User: The target is Peptidase M15A: MIQTKNFNPNTDKKLLCTCGHAECDKRSVNQETLDAIQRVRNDYGRPMNITSGGRCSNHPNEVHKSKPGDHQKCFAVDVAYKTTLERNKLMVLAGRHGATRVAFGKSFVHMAWTPTSDKSVPTWEY

The starting nanobody, with each chain numbered sequentially, is: ELQLVESGGGLVQAGGSLTVSCAASGFTFRKFLIGWSRQAPGKERELVAMINSNGLAAYADTVEGRFTISRDNAKNTLYLQMNSLKPEDTAMYYCVAFSIRALYRLPPNDLYWGQGTQVTVSG

Predicted structure:
């Protein structure tokens, strides 16, 4: 895995599964997602507080799912926000940089990149 | 003058479906990030869904998989298709518009709201 300017899977532990389960494989976001969040970071212009990245199948939020989600597939990060402006900017920038799924909770934006290949990259017009 | 007018609300049973719509006037629809917020009694407004000019949608985790946002730029109209409705979806639903330019600046007057349409889910 090649780190980016602002994201290093060896030091930024929230890019990996943090569940603490004895059988946790500590999976990280994949390279495509890592590179994509760096492009978002460049335009966002300030630190992105990653609150979740990869999740193993034993993660508390994953154990009851019948199919693996974006985090378990290592396609996604959750990024914290405090204000409506921060949330909306993160969502717009995720879409600008090719996110294929964007969702949000009360304190985070979920952004995911389906890996590969022939998928069209969404763009925002200004 | 920018206006947003919601319609299509009503009473529906749990598990049912309903589509609400929002007619917009007074602005270039495609230059806004447009979405739906809702407010249940005694609660703060919460953003439910947004859609950009190219059709990329984002949803609150509480509605993902059940709600679909869409836009018709020719009619200057925004839609929210709500499936598998639950009693906790009961709320006043508001069409909202954010100037995309304002997302890089902070003027409060770049946020516009409609008057809302009531959705009530029984059972």
């Amino acid at each position: 895995m090649i780190q980016t300017k602002n994201f290093n899977p060896n030091t930024d532990k929230k890019l990996l599964c943090t569940c603490g389960h004895a059988e946790c494989d500590k999976r990280s976001v994949n390279q495509e997602t890592l590179d994509a969040i760096q492009r978002v970071r460049n335009d966002y212009g300030r630190p992105m507080n990653i609150t979740s990245g990869g999740r193993c199948s034993n993660h508390p939020n994953e154990v009851h799912k019948s199919k693996p989600g974006d985090h378990q597939k290592c396609f996604a990060v959750d990024v914290a926000y405090k204000t409506t402006l921060e949330r909306n900017k993160l969502m717009v920038l995720a879409g600008r940089h090719g996110a294929t799924r964007v969702a949000f909770g009360k304190s985070f934006v979920h952004m995911a990149w389906t890996p590969t290949s022939d998928k069209s990259v969404p763009t925002w017009e200004y | 003058e920018l206006q947003l007018v919601e319609s299509g609300g009503g009473l529906v049973q749990a598990g049912g479906s309903l589509t609400v719509s929002c007619a917009a006037s007074g602005f270039t629809f495609r230059k806004f990030l447009i979405g739906w917020s809702r407010q249940a009694p005694g609660k703060e407004r919460e953003l439910v869904a947004m859609i950009n000019s190219n059709g990329l949608a984002a949803y609150a985790d509480t509605v993902e998989g059940r709600f679909t946002i869409s836009r018709d730029n020719a009619k200057n109209t925004l839609y929210l298709q709500m499936n598998s409705l639950k009693p906790e979806d009961t709320a006043m639903y508001y069409c909202v518009a954010f100037s995309i330019r304002a997302l890089y600046r902070l003027p409060p007057n770049d946020l516009y709201w409609g008057q809302g349409t009531q959705v009530t889910v029984s059972g």

Advisor: All structures and outcomes here are computed predictions, not laboratory measurements.

User: Does N52→K, in the binder's CDR2, favour or disfavour binding?

Advisor: It disfavours predicted binding. Neither design docks reliably, so contacts cannot explain why. The start remains the template, meaning the best design so far.

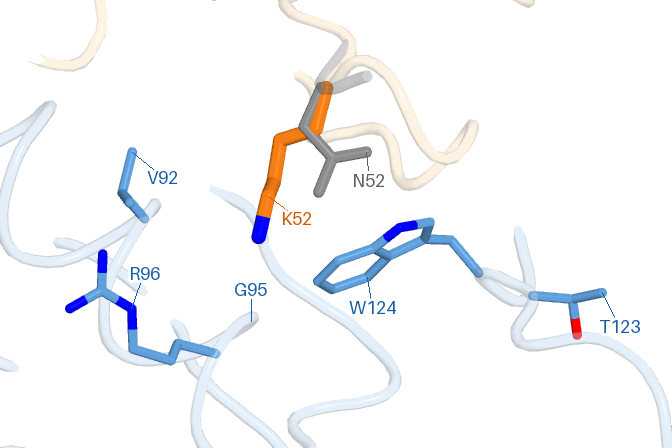
Binder N52→K (old side chain gray, new orange) with target V92, G95, R96 and W124 (blue). In every panel, a dashed line is a polar contact in that particular model; a bond that most other predictions lack is treated as absent in the text.

User: Would you expect N54→V in CDR2 plus L103→N in CDR3 to destabilise the complex?

Advisor: Yes, it is predicted to be destabilised. The pose remains uncertain, and neither substitution can be blamed individually.

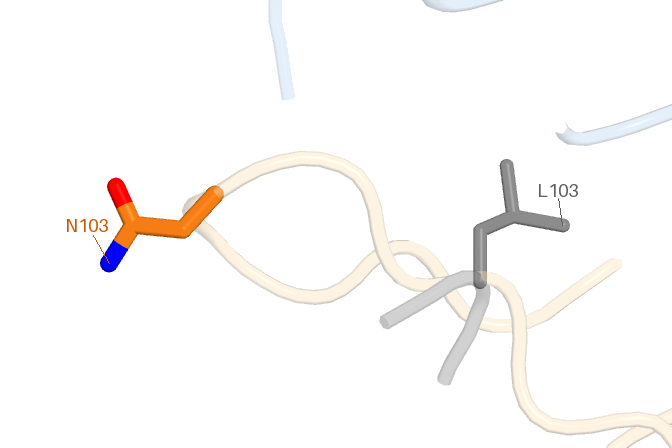
Binder L103→N, with no target residue close enough to draw.

User: Should I prioritize M50→T with L56→R, both in CDR2?

Advisor: No, predicted binding falls, again without a dependable pose to interpret.

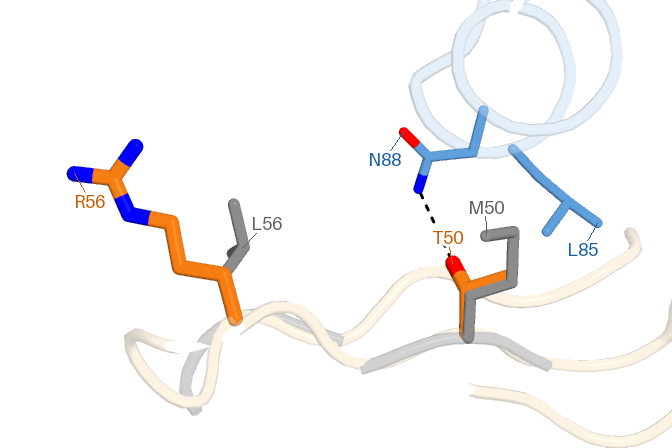
Binder M50→T and L56→R with target L85 and N88.

User: If built, would L56→I alone beat the template?

Advisor: Probably not; it is predicted to fall short. Isoleucine only moves the side chain's branch point, and the docking is too uncertain to supply a reason.

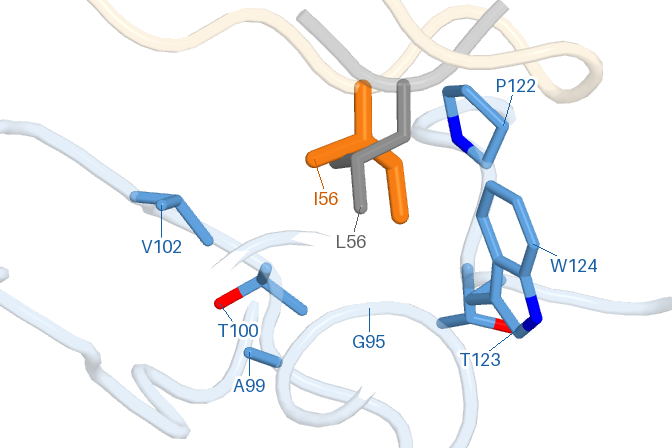
Binder L56→I with target T100, V102 and W124.

User: Does N54→M show enhanced affinity over the template?

Advisor: No, modelled affinity is diminished. This longer, nonpolar side chain leaves the binder's placement unresolved.

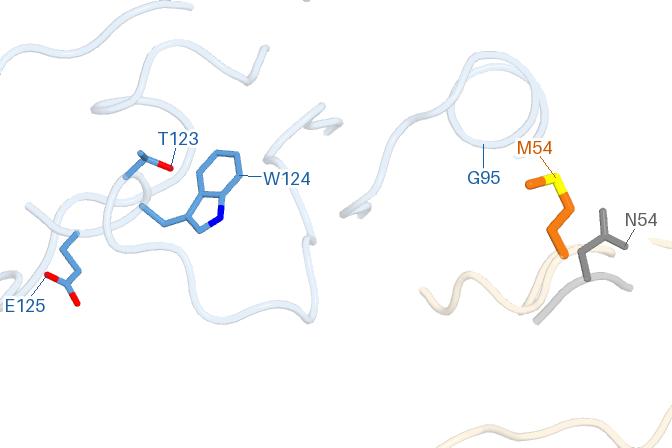
Binder N54→M with target G95, T123, W124 and E125.

User: Describe the binding consequence of M50→Y.

Advisor: Decline, as predicted. Where the aromatic ring would sit is unclear.

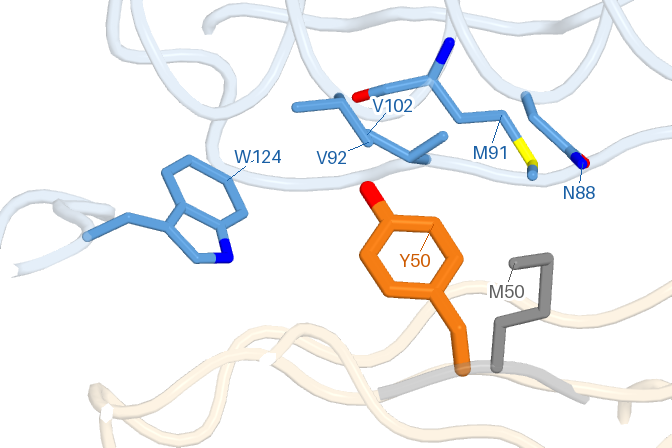
Binder M50→Y with target N88, M91, V92 and V102.

User: Does L103→Y favour or disfavour binding?

Advisor: It disfavours computed binding, with no trustworthy contacts before or after.

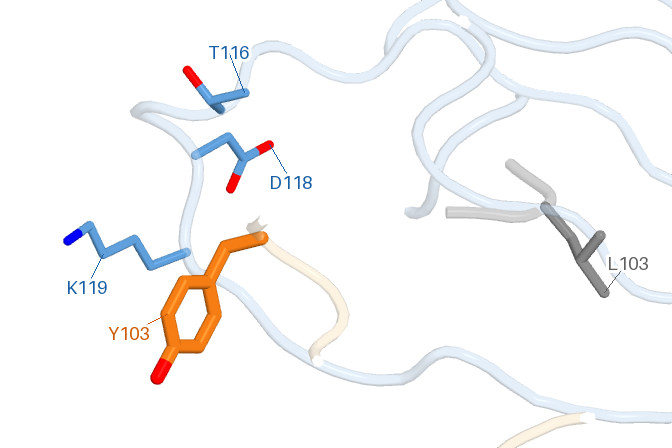
Binder L103→Y with target T116, D118 and K119.

User: Would F98→R, in CDR3, destabilise the complex?

Advisor: Yes, trading this ring for a positive charge is expected to destabilise it. The pose stays unsettled.

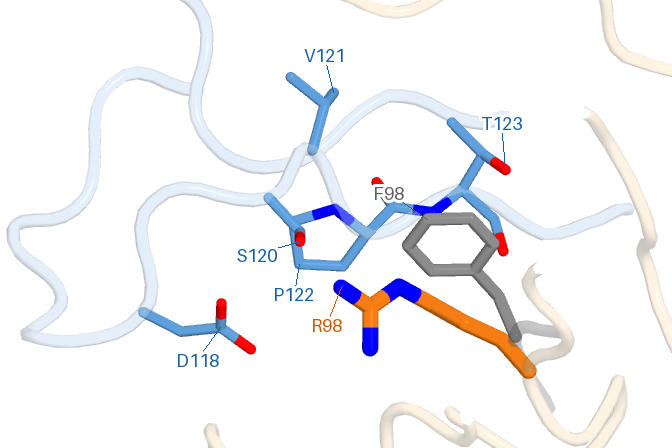
Binder F98→R with target D118, S120 and V121.

User: Should I prioritize P107→D, also in CDR3?

Advisor: Yes, predicted binding rises, and D107 enters the template. The binder now has a credible pose, although D107 only grazes target L85. So little contact hardly explains the gain; replacing the rigid proline may let the loop take a more suitable shape.

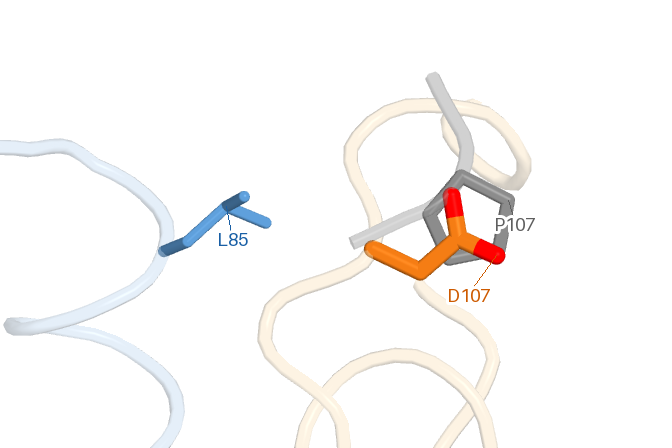
Binder P107→D with target L85.

User: CDR3's L106 rests against the target's helical residues L85 and K89. Would L106→V beat the template?

Advisor: Probably not; the prediction puts it behind. V106 makes no lasting contact, perhaps because valine is too short. Its neighbours also shift: binder L103 moves from target L85 to V92, and binder Y104 from target V92 to K89.

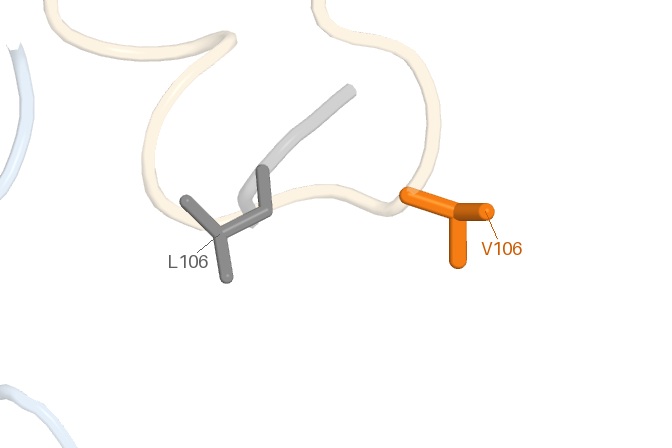
Binder L106→V, with no target residue near enough to show.

User: Binder N52 only brushes target G95. Does N52→L enhance affinity?

Advisor: Yes, predicted affinity is greatly enhanced, and L52 joins the template. It nestles against target M91 and V102. Binder N54 now touches target G95 and hydrogen-bonds to its backbone, and binder L56 meets target R101, while binder L33 and L103 lose target N88 and L85, respectively.

Leucine probably fills a hydrophobic patch between helix and strand that suits polar asparagine poorly. That would also fit the earlier setback with charged lysine, although that variant's pose is uncertain.

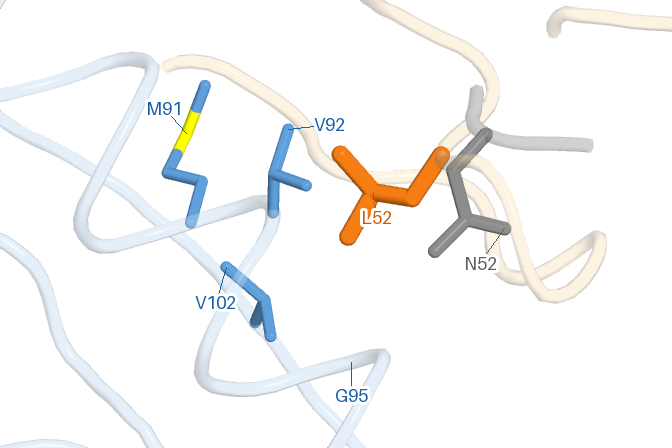
Binder N52→L with target M91, V92, G95 and V102.

User: CDR1's I34 has no consistent target contact, while CDR3's Y104 touches target L93 and hydrogen-bonds to target R96. What is the binding consequence of I34→M with Y104→L?

Advisor: Decline, according to the prediction. L104 touches target L93 and K89, with a backbone hydrogen bond to the latter, but lacks the bond to R96. Binder N54 also loses its hold on target G95. Either loss could matter, and the trial cannot separate the substitutions.

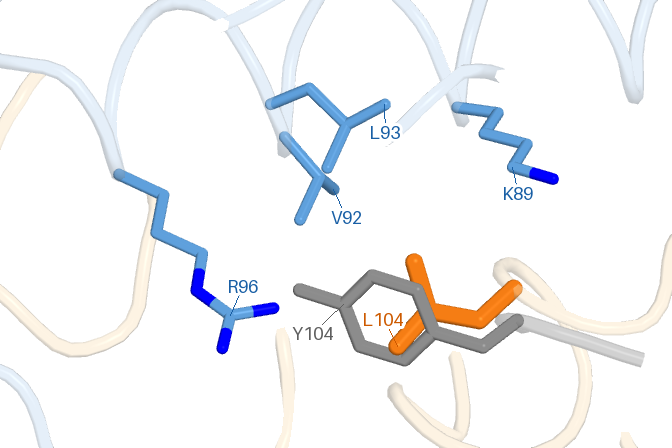
Binder Y104→L with target K89, V92, L93 and R96.

User: In the template, binder N54 bonds to target G95, and binder L106 lies against target L85 and K89. Does N54→H with L106→Q favour or disfavour binding?

Advisor: It favours predicted binding, and both are carried forward. H54 leans on target V121 and hydrogen-bonds to the backbone of target W124, while Q106 keeps only target L85. Binder A58 gains target M91, and binder Y59 pairs backbone to backbone with target V102. Binder L56 and Y104 lose target V102 and L93, respectively.

Histidine may suit this target loop by offering both a ring for packing and a hydrogen-bonding group, unlike the valine and methionine tried earlier. Still, the gain belongs to the pair.

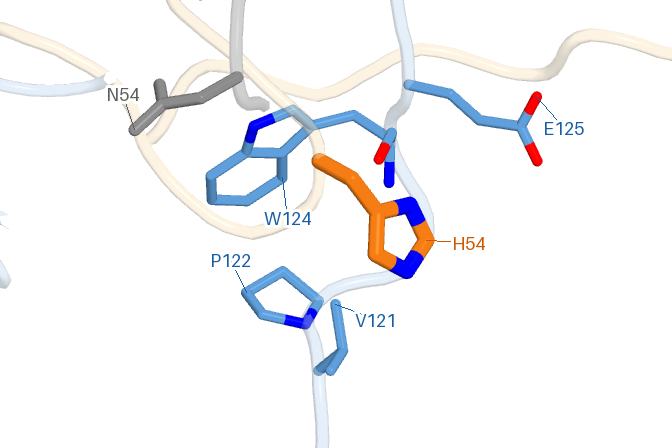
Binder N54→H with target V121, P122, W124 and E125.

User: Binder Y104 bonds to target R96, and CDR3's D110 has no persistent target partner. Would Y104→L with D110→S destabilise the complex?

Advisor: No, predicted stability stays about the same, so the template stands. L104 makes a backbone hydrogen bond to target K89 and touches target L93, while S110 skims target L85. Binder L52 adds target V92, and binder Q106 adds target K89 and a bond to the target's L85 backbone. These gains may offset the lost R96 bond.

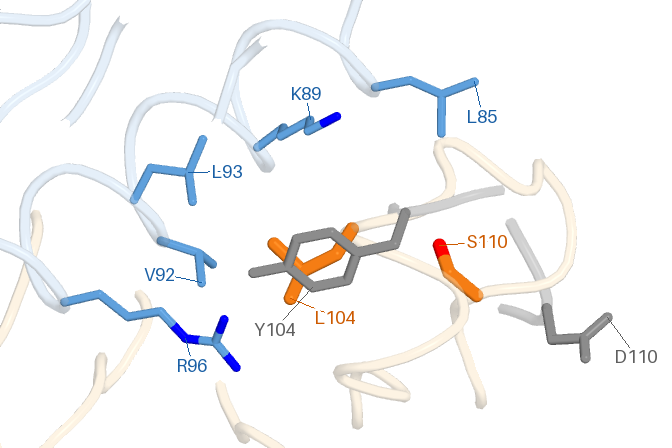
Binder Y104→L and D110→S with target L85, K89, L93 and R96.

User: Binder H54 engages target V121 and W124. Should I prioritize H54→N with D110→S?

Advisor: No, computed binding falls. N54 returns to target G95, and S110 again scarcely reaches target L85. Binder L56 and Y104 regain target V102 and L93, but binder A58 loses target M91. Because D110→S also appears in the preceding neutral pair, losing histidine is the likelier cause, though it is not isolated.

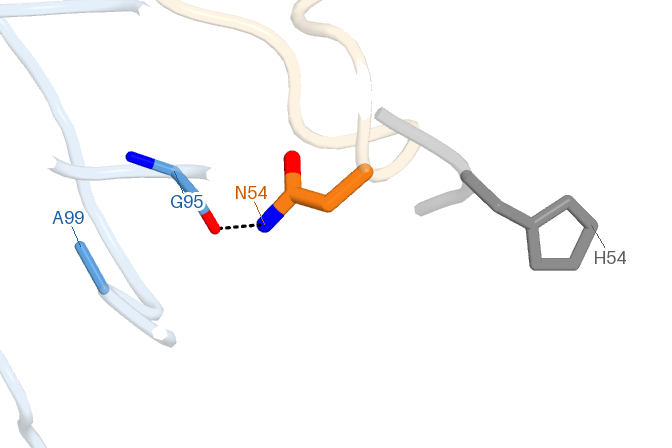
Binder H54→N with target G95 and A99.

User: CDR2's S53 lightly touches target W124 and Y126, and binder Y104 bonds to target R96. Would S53→R with Y104→G beat the template?

Advisor: Probably not; they are predicted to be about even, and the template is kept. R53 hydrogen-bonds to the target backbone at G95 and A99. G104 loses the R96 bond and only grazes target L85, while binder L103 leaves target K89. A gain in one loop may cancel a loss in the other, or both substitutions may matter little.

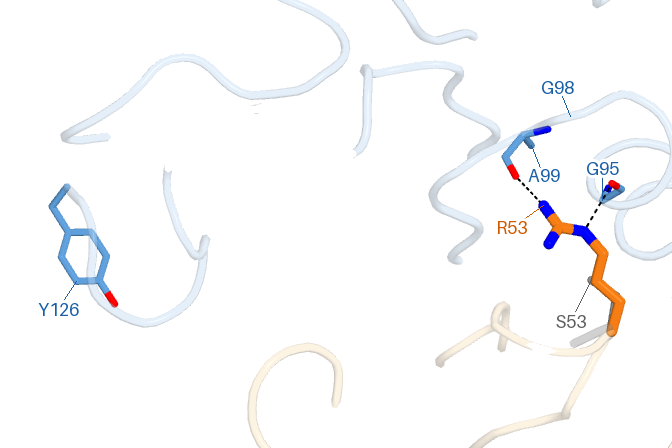
Binder S53→R with target G95, G98, A99 and Y126.

User: Which design ranks best overall?

Advisor: The one carrying N52→L, N54→H, L106→Q and P107→D. It has a confidently modelled interface and is predicted to bind far better than the start: ELQLVESGGGLVQAGGSLTVSCAASGFTFRKFLIGWSRQAPGKERELVAMILSHGLAAYADTVEGRFTISRDNAKNTLYLQMNSLKPEDTAMYYCVAFSIRALYRQDPNDLYWGQGTQVTVSG

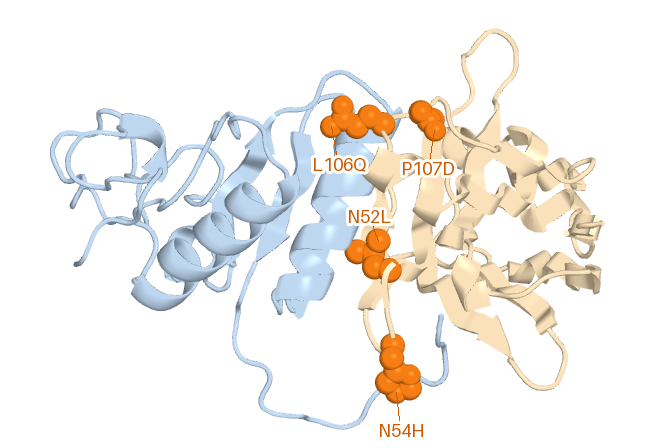
The final complex, with the target pale blue, the binder pale orange and side chains differing from the start as orange spheres.

User: What does this target want from a binder?

Advisor: The predictions favour hydrophobic cover for target M91 and V102, with leucine at binder position 52 the clearest preference and binder M50 and A58 alongside. At position 54 they appear to favour histidine, reaching target V121 and W124.

The binder's Y59 and D61 backbones pair with the target strand at V102 and F104. Framework L47 and A60 cover target F104, framework E64 forms a salt bridge with target R101, and binder I51 and R71 lie against target W124. These contacts look worth preserving, though no trial varies those residues.

Along the target helix, binder L33 and L103 supply nonpolar packing, Q106 meets target L85, and position 107 does better with aspartate than proline. Binder Y104 seems replaceable in some combinations.

The predictions argue against asparagine or lysine at 52 and valine at 106. The early setbacks at binder positions 50, 54, 56, 98 and 103 are softer warnings, since they come without a reliable pose.